Q: The target is the thiamine biosynthesis protein ThiS from Bacillaceae.

Target sequence: MLLTINGENRHVPQEVDNIEKLLRHLNIQRKILIIQHNDQIVSPENYASAILREGDRIELIHFVGGG

Starting antibody Fv, with heavy (HC) and light (LC) chains each numbered sequentially: VH: QVQLVQSGAEVKKPGASVKVSCKASGYTFTNHYIHWVRQAPGQGLEWMGRINPRDGDTKYAPRLQDRVTMTRDTSTSTVYMELSSLRSEDTAVYYCASLGVRSAYWGQGTTVTVSS VL: DVVMTQSPLSLPVTLGQPASISCKSSQSLPEEIQFLLMNWFQQRPGQSPRRLIYQGSKRAPGVPDRFSGSGSGTDFTLKISRVEAEDVGVYYCLQMGYNLYLFGQGTRLEIK

Structure prediction before any mutation:
């Protein structure tokens, strides 16, 4: 599955089909402030129900405090 | 171009229901929430709820949640808003809107008049 | 209940002068998140609403640079640096995201 993540094209396994699985796949260590899926802000309680499809755009807005 | 085209004006009696349609075109229908917003005569905008067309998930305003139902038909790229147990204070212009972080597109509005 | 409180509700302005509209949320989210959820809309008489500002401070396409948005904490401001005749209408703030969608009451801007 091809996604655009923070402006860069990324291939992820087909089983990585929601935002919750994507976050585990990316192994993100920084605190994420906001996740946008295609132009919609996704609340944390909706990560597992936010279904990913080919060509989706994901924006991960990270906390930028403390350098 | 992006368009949201709504069904025509309705006149209803108190206690009836109304179902307003909103047909989307010019973008990927399942990628964007559709919101419903109403405006009573001389009043401000009131958010009624939204639907995610991808899976049909809905969130309704607490004041309306017992009376409003939103559905979609992905084969026709159309969302529906149904408001039941109509009262005179439900007289308003009803808008559908595709409201994302960056994009904002509004339907033309549908006037619903509730009178005895 | 969470509310968006807008002030003033009526704003008569002389052509060419600045205008300022404020909006306060009764809900407190982390400041960076809450600012990014803030939007401003303009509704001209007889028209559907039009977005002016998104993500707290970004102008929507085609919006003149005389419009600006700012905020701190739960307080948000729309400014018009020089009011023009075409700016007549009602202005709404909207907090949008995290399953929360709240319009302010609206501010009617008129030329005096």
């Amino acid at each position: 599955m091809l996604l655009t993540i923070n402006g860069e094209n990324r291939h992820v396994p087909q089983e990585v089909d929601n935002i919750e699985k994507l976050l585990r796949h990316l192994n993100i260590q920084r605190k994420i402030l906001i996740i946008q899926h295609n132009d919609q802000i996704v609340s944390p309680e909706n990560y597992a129900s936010a279904i990913l499809r080919e060509g989706d755009r994901i924006e991960l807005i990270h906390f930028v405090g403390g350098g | 171009q992006v368009q949201l085209v709504q069904s025509g004006a309705e006149v209803k009696k108190p206690g009836a229901s109304v179902k307003v349609s909103c047909k989307a075109s010019g973008y990927t229908f399942t990628n964007h929430y559709i919101h419903w917003v109403r405006q009573a005569p001389g009043q401000g905008l009131e958010w009624m709820g939204r639907i995610n067309p991808r899976d049909g998930d809905t969130k309704y305003a607490p004041r309306l949640q017992d009376r409003v139902t939103m559905t979609r038909d992905t084969s026709t790229s159309t969302v529906y808003m149904e408001l039941s147990s109509l009262r005179s204070e439900d007289t308003a212009v009803y808008y559908c809107a595709s409201l994302g972080v960056r994009s904002a597109y509004w339907g033309q509005g549908t006037t619903v008049t509730v009178s005895s | 209940d969470v509310v968006m409180t807008q002030s003033p509700l009526s704003l008569p302005v002389t052509l060419g002068q600045p205008a300022s509209i404020s909006c306060k949320s009764s809900q407190s989210l982390p400041e960076e998140i809450q600012f990014l959820l803030m939007n401003w809309f303009q509704q001209r008489p007889g028209q559907s609403p039009r977005r002016l500002i998104y993500q707290g401070s970004k102008r929507a396409p085609g919006v003149p640079d005389r419009f600006s948005g700012s905020g701190s904490g739960t307080d948000f401001t729309l400014k018009i640096s020089r009011v023009e005749a075409e700016d007549v209408g009602v202005y709404y703030c909207l907090q949008m995201g995290y399953n929360l969608y709240l319009f302010g009451q609206g501010t009617r801007l008129e030329i005096k």

A: All structures and binding changes here are computational predictions, unconfirmed by measurement.

Q: Tell me whether HC L99Y leaves the antibody binding better or worse than the starting design.

A: Far worse, by prediction. HC Leu99, in CDR-H3, only grazes the target's Gln40, and with tyrosine no reliable complex emerges. The larger ring may disturb the loop.

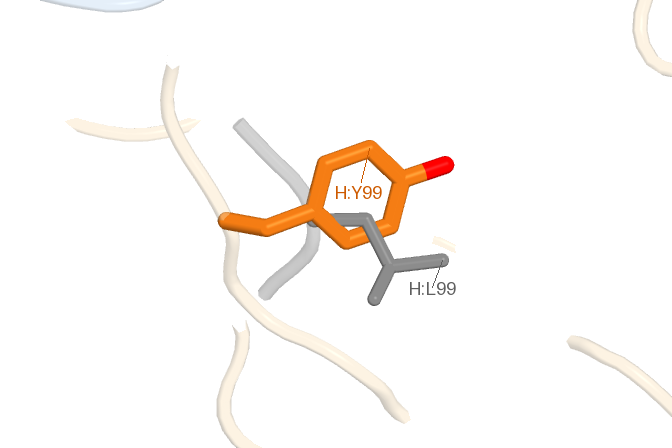
HC L99Y overlaid on the earlier pose, with the old side chain gray, the new one orange and no target residue (blue in other close-ups) near enough to draw. Each close-up shows one of several predicted models, with close polar atoms joined by dashes; the text goes by what most predictions agree on, which may be fewer bonds.

Q: Does HC G100D enhance binding?

A: No, it reduces predicted binding. HC Gly100, also in CDR-H3, lies lightly against the target's Asp39 and Gln40. The candidate has no dependable pose, plausibly because aspartate adds bulk and negative charge beside an acidic residue.

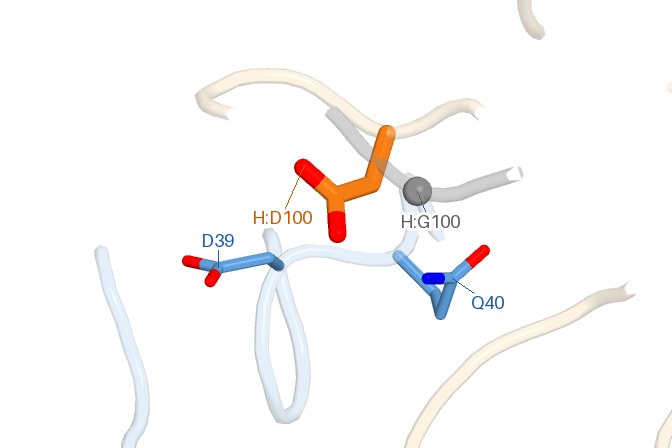
HC G100D with target Asp39 and Gln40.

Q: What would you expect from HC R54M with HC G100N?

A: Expect much weaker binding. In CDR-H2, HC Arg54 forms a salt bridge with the target's Asp56 and hydrogen-bonds to its Ile51 backbone. Methionine can do neither, and asparagine may crowd the glycine's place. The candidate cannot be placed reliably, and either change could be responsible.

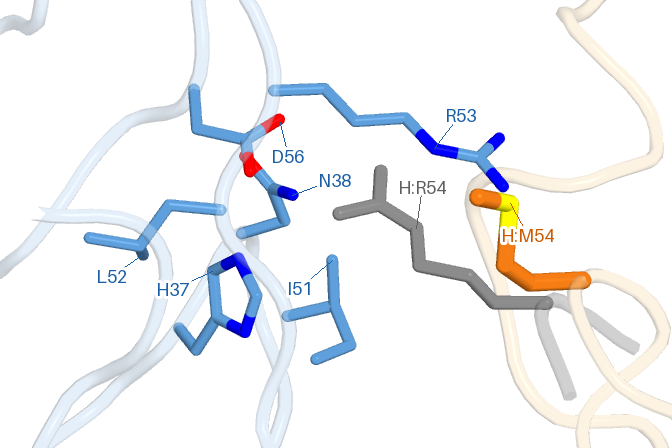
HC R54M overlaid on the earlier pose, near target Ile51, Arg53 and Asp56.

Q: Is binding better or worse with HC D55E and LC Y98W?

A: Better, as modelled, so this becomes the working design. HC Asp55 in CDR-H2 has no steady contact, whereas the longer glutamate reaches the target's Arg53 for a salt bridge. In CDR-L3, LC Trp98 gives up tyrosine's hydrogen bond to the target's Leu33 backbone but lies against Ser43 as well as Ile41 and Pro44. Either change may contribute.

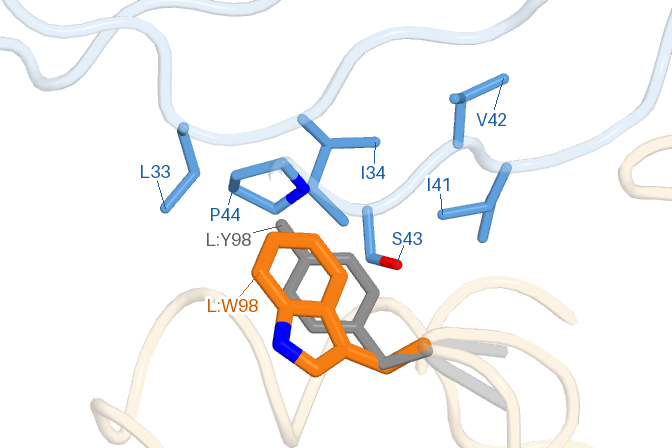
LC Y98W with target Leu33, Ile41, Ser43 and Pro44.

Q: Do HC R102K and HC S103P together enhance binding?

A: No, predicted binding falls sharply, with no trustworthy pose. In CDR-H3, the HC Arg102 backbone and HC Ser103 both hydrogen-bond to the target's Asp39. Proline lacks a hydroxyl and a backbone NH, making it a suspect, though lysine's effect is not separated.

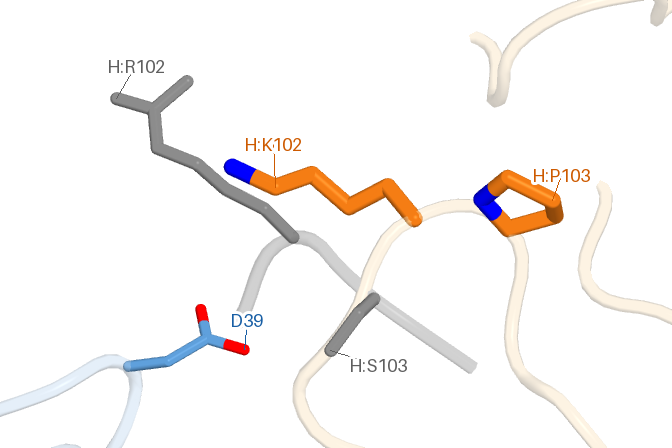
HC R102K and HC S103P overlaid on the earlier pose, beside target Asp39.

Q: What would you expect from HC E55D plus LC L37M?

A: Expect roughly unchanged binding, so the working design stays. HC Asp55 loses the bridge to the target's Arg53, while LC Met37 in CDR-L1 touches the target's Ile41 as leucine does. A new salt bridge from HC Lys59 to the target's Glu45 may offset the loss.

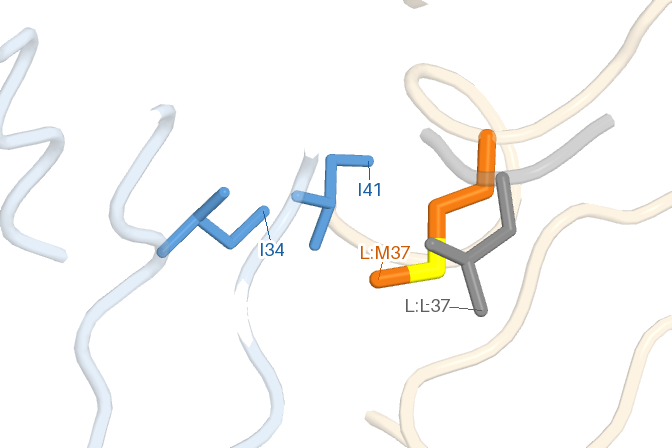
LC L37M with target Ile34 and Ile41.

Q: Tell me whether LC G97S leaves binding better or worse.

A: Worse, by prediction. Neither residue at this CDR-L3 position holds steady contact with the target. Yet the pose shifts, and HC Val101 and HC Arg102 lose backbone hydrogen bonds to the target's Asp39, suggesting an indirect effect through loop shape.

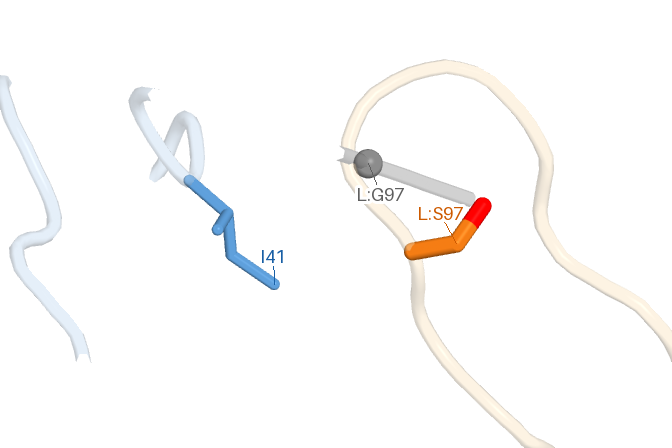
LC G97S near target Ile41.

Q: Does LC I33L enhance binding?

A: No, it greatly reduces predicted binding. In CDR-L1, LC Ile33 nestles against the target's Leu33, Ile34 and Phe63. Leucine loses Phe63, the antibody shifts, and HC Val101 loses its backbone pairing with the target's Asp39. Side-chain branching seems to matter on this hydrophobic patch.

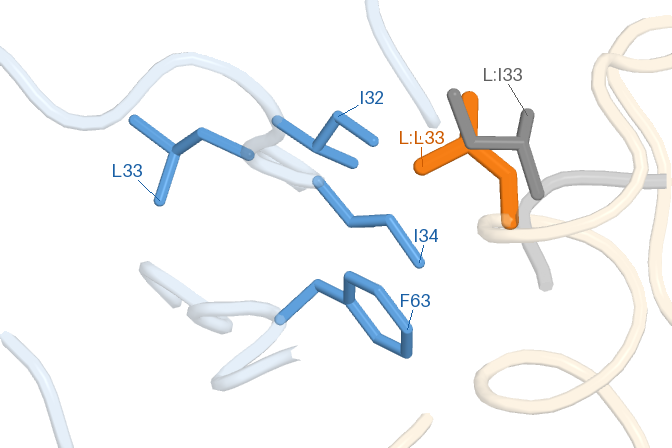
LC I33L with target Leu33, Ile34 and Phe63.

Q: What would you expect from HC H32R with LC L36Y?

A: Expect stronger binding, and both changes are carried forward. In CDR-H1, HC Arg32 replaces histidine's hydrogen bond to the target's Asp39 with a salt bridge. In CDR-L1, LC Leu36 reaches only the target's Ile34, while tyrosine also covers Ile61 and Phe63. Charge pairing and broader hydrophobic cover could both help.

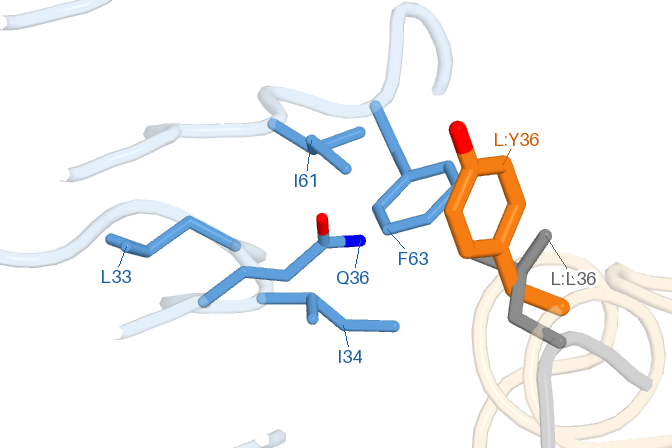
LC L36Y with target Ile34, Ile61 and Phe63.

Q: Do HC E55M and HC G100Y leave binding better or worse than the new working design?

A: Far worse in the prediction, with no credible pose. Methionine cannot keep HC Glu55's salt bridge to the target's Arg53, and tyrosine is much bulkier than HC Gly100. Every replacement of that glycine has fared poorly, which suggests little room there, although only aspartate appears alone.

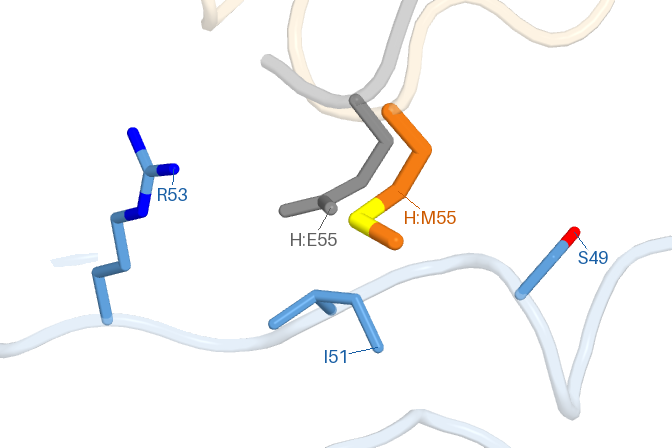
HC E55M with target Ser49, Ile51 and Arg53.

Q: Does HC R32H with LC L37M enhance binding?

A: No, computed binding drops. HC His32 still touches the target's Asp39 but makes no salt bridge, and HC Tyr33 loses its backbone hydrogen bond to the target's Gln40. LC Met37, like leucine, only brushes the target's Ile41, so the lost arginine seems the likelier cause.

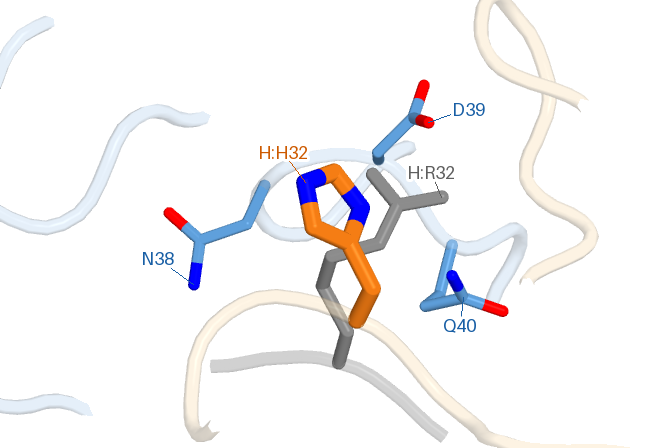
HC R32H with target Asn38, Asp39 and Gln40.

Q: What would you expect from HC R50Q and HC V101W?

A: Expect far weaker binding. HC Gln50, in CDR-H2, loses arginine's faint contact with the target's Asn46. HC Trp101 reaches the target's Ile34 and Ile61 but gives up valine's backbone hydrogen bonds to Asp39, and HC Ser103 loses a bond there too. Extra hydrophobic contact apparently cannot compensate, though the changes are not separated.

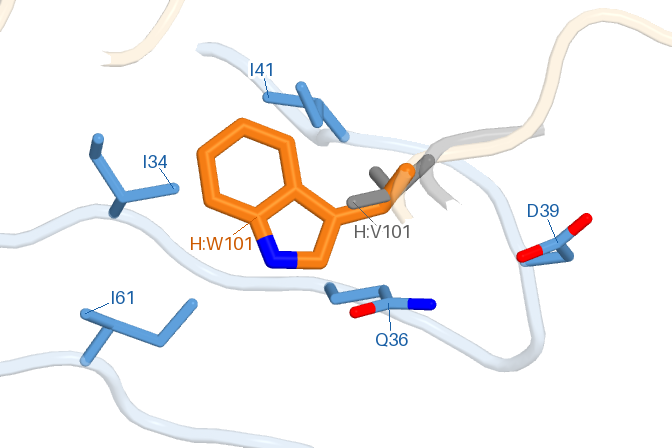
HC V101W with target Ile34, Gln36, Asp39, Ile41 and Ile61.

Q: Tell me whether HC R32H with LC Y36E makes binding better or worse.

A: Far worse, as modelled. HC His32 trades the salt bridge for hydrogen bonds to the target's Asp39 and Arg57. LC Glu36 keeps the target's Ile34 but loses Ile61 and Phe63, and the pose moves. A carboxylate probably suits that nonpolar surface poorly, adding to the cost of losing arginine.

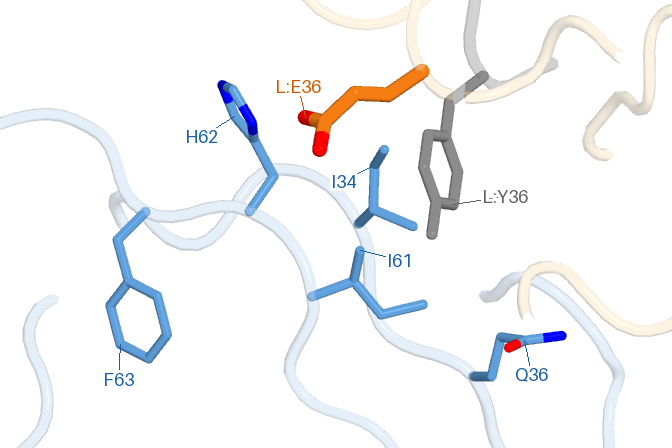
LC Y36E with target Ile34, Ile61 and Phe63.

Q: Does HC R32Y enhance binding?

A: No, it reduces predicted binding. Tyrosine rests against the target's Asp39 without a salt bridge, and neighboring HC Asn31 and HC Tyr33 lose a contact with its Asn38 and a hydrogen bond to its Gln40, respectively. This lone change supports arginine's value, probably through its charge.

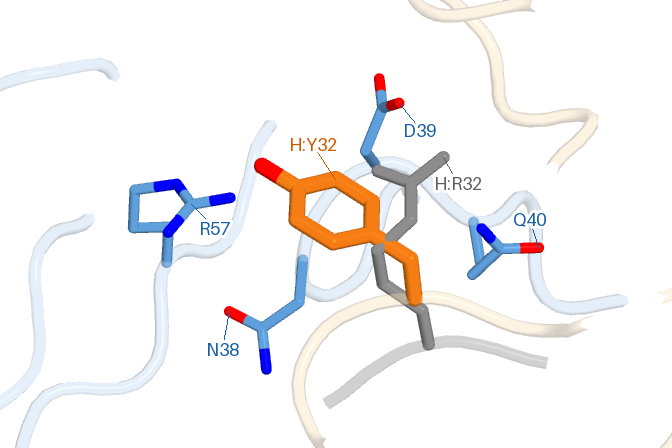
HC R32Y with target Asn38, Asp39 and Gln40.

Q: What would you expect from HC R32G and HC S103L?

A: Expect weaker binding. HC Gly32 merely skims the target's Gln40, and HC Leu103 has no steady contact. The salt bridge and serine's hydrogen bonds to the target's Asp39 all disappear, consistent with that carboxylate needing polar partners.

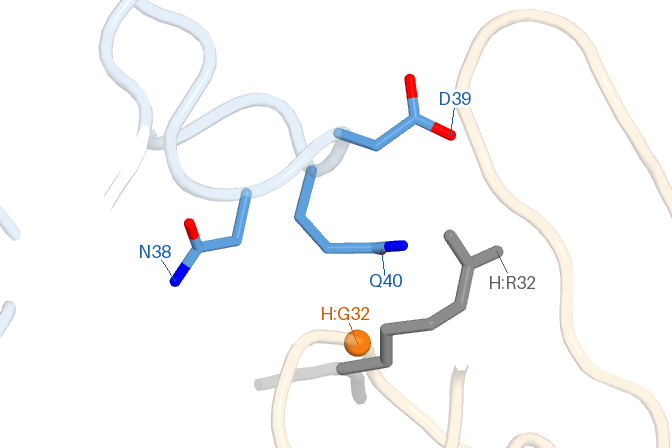
HC R32G with target Asn38, Asp39 and Gln40.

Q: Is binding better or worse with HC Y33G and LC I33L?

A: Far worse, by prediction. HC Gly33, in CDR-H1, loses tyrosine's hold on the target's Gln40 and pairs with the Asn38 backbone instead. LC Leu33 again loses the target's Phe63, and the shifted pose breaks HC Arg32's salt bridge. Leucine alone is already very costly in the earlier design, so glycine's share is unclear.

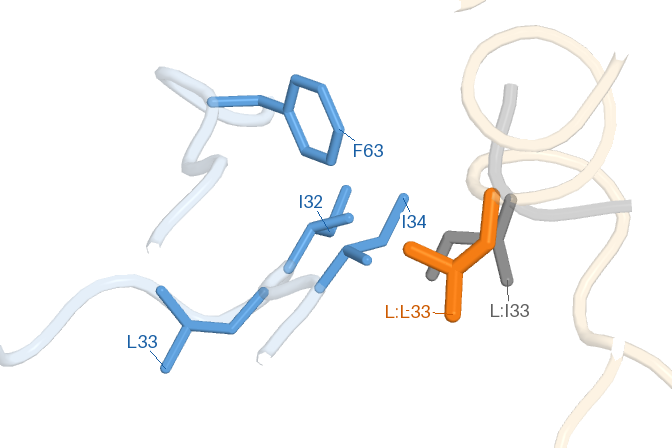
LC I33L with target Ile32, Ile34 and Phe63.

Q: Does LC L37M alone enhance binding?

A: Yes, it enhances predicted binding and is kept. LC Leu37 only grazes the target's Ile34 and Ile41, while flexible methionine settles against both. LC Trp98 regains the target's Ile41, though HC Glu55 loses its bridge to the target's Arg53. Earlier candidates pair this change with HC E55D or HC R32H, which may mask its benefit.

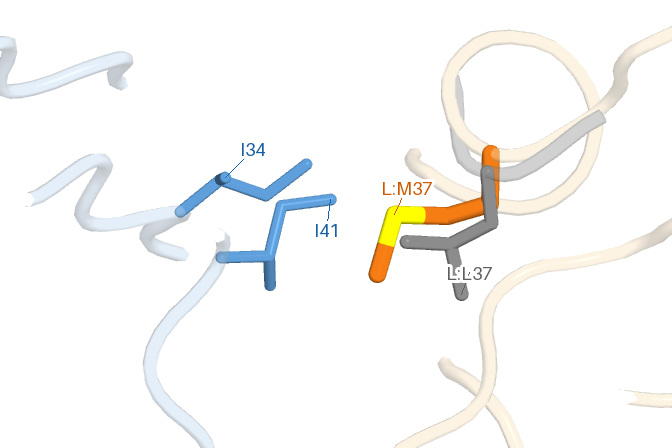
LC L37M with target Ile34 and Ile41.

Q: Which design is best overall?

A: This last candidate, predicted to bind far better than the start, with a confidently modelled interface. It carries HC H32R, HC D55E, LC L36Y, LC L37M and LC Y98W.

Final sequences: VH: QVQLVQSGAEVKKPGASVKVSCKASGYTFTNRYIHWVRQAPGQGLEWMGRINPREGDTKYAPRLQDRVTMTRDTSTSTVYMELSSLRSEDTAVYYCASLGVRSAYWGQGTTVTVSS VL: DVVMTQSPLSLPVTLGQPASISCKSSQSLPEEIQFYMMNWFQQRPGQSPRRLIYQGSKRAPGVPDRFSGSGSGTDFTLKISRVEAEDVGVYYCLQMGWNLYLFGQGTRLEIK

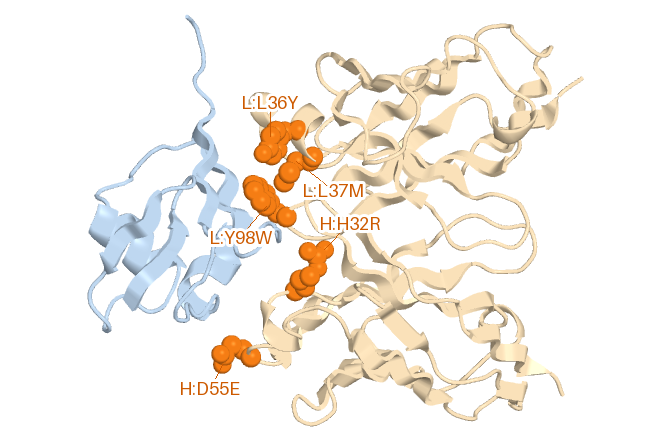
The final complex, with the target pale blue, the antibody pale orange and side chains that differ from the start as orange spheres.

Q: What does this target want from a binder?

A: The predictions favor surrounding the target's Asp39 with a positive charge from HC Arg32 and hydrogen bonds from HC Ser103 and the backbone of HC Val101 and HC Arg102. Nearby, HC Tyr33 holds the target's Gln40 and HC Arg54 pairs with its Asp56.

They also favor well-fitted hydrophobic cover of the target's Ile34, Ile41, Ile61 and Phe63, from beta-branched LC Ile33, aromatic LC Tyr36 and flexible LC Met37, with LC Trp98 extending to the target's Pro44. The salt bridge from HC Glu55 appears dispensable.

They disfavor replacing HC Gly100 or LC Gly97, large rings at HC positions 99 and 101, leucine at LC position 33, an acid at LC position 36, and removing the partners of the target's Asp39. Some of these cautions rest on paired changes and are less certain.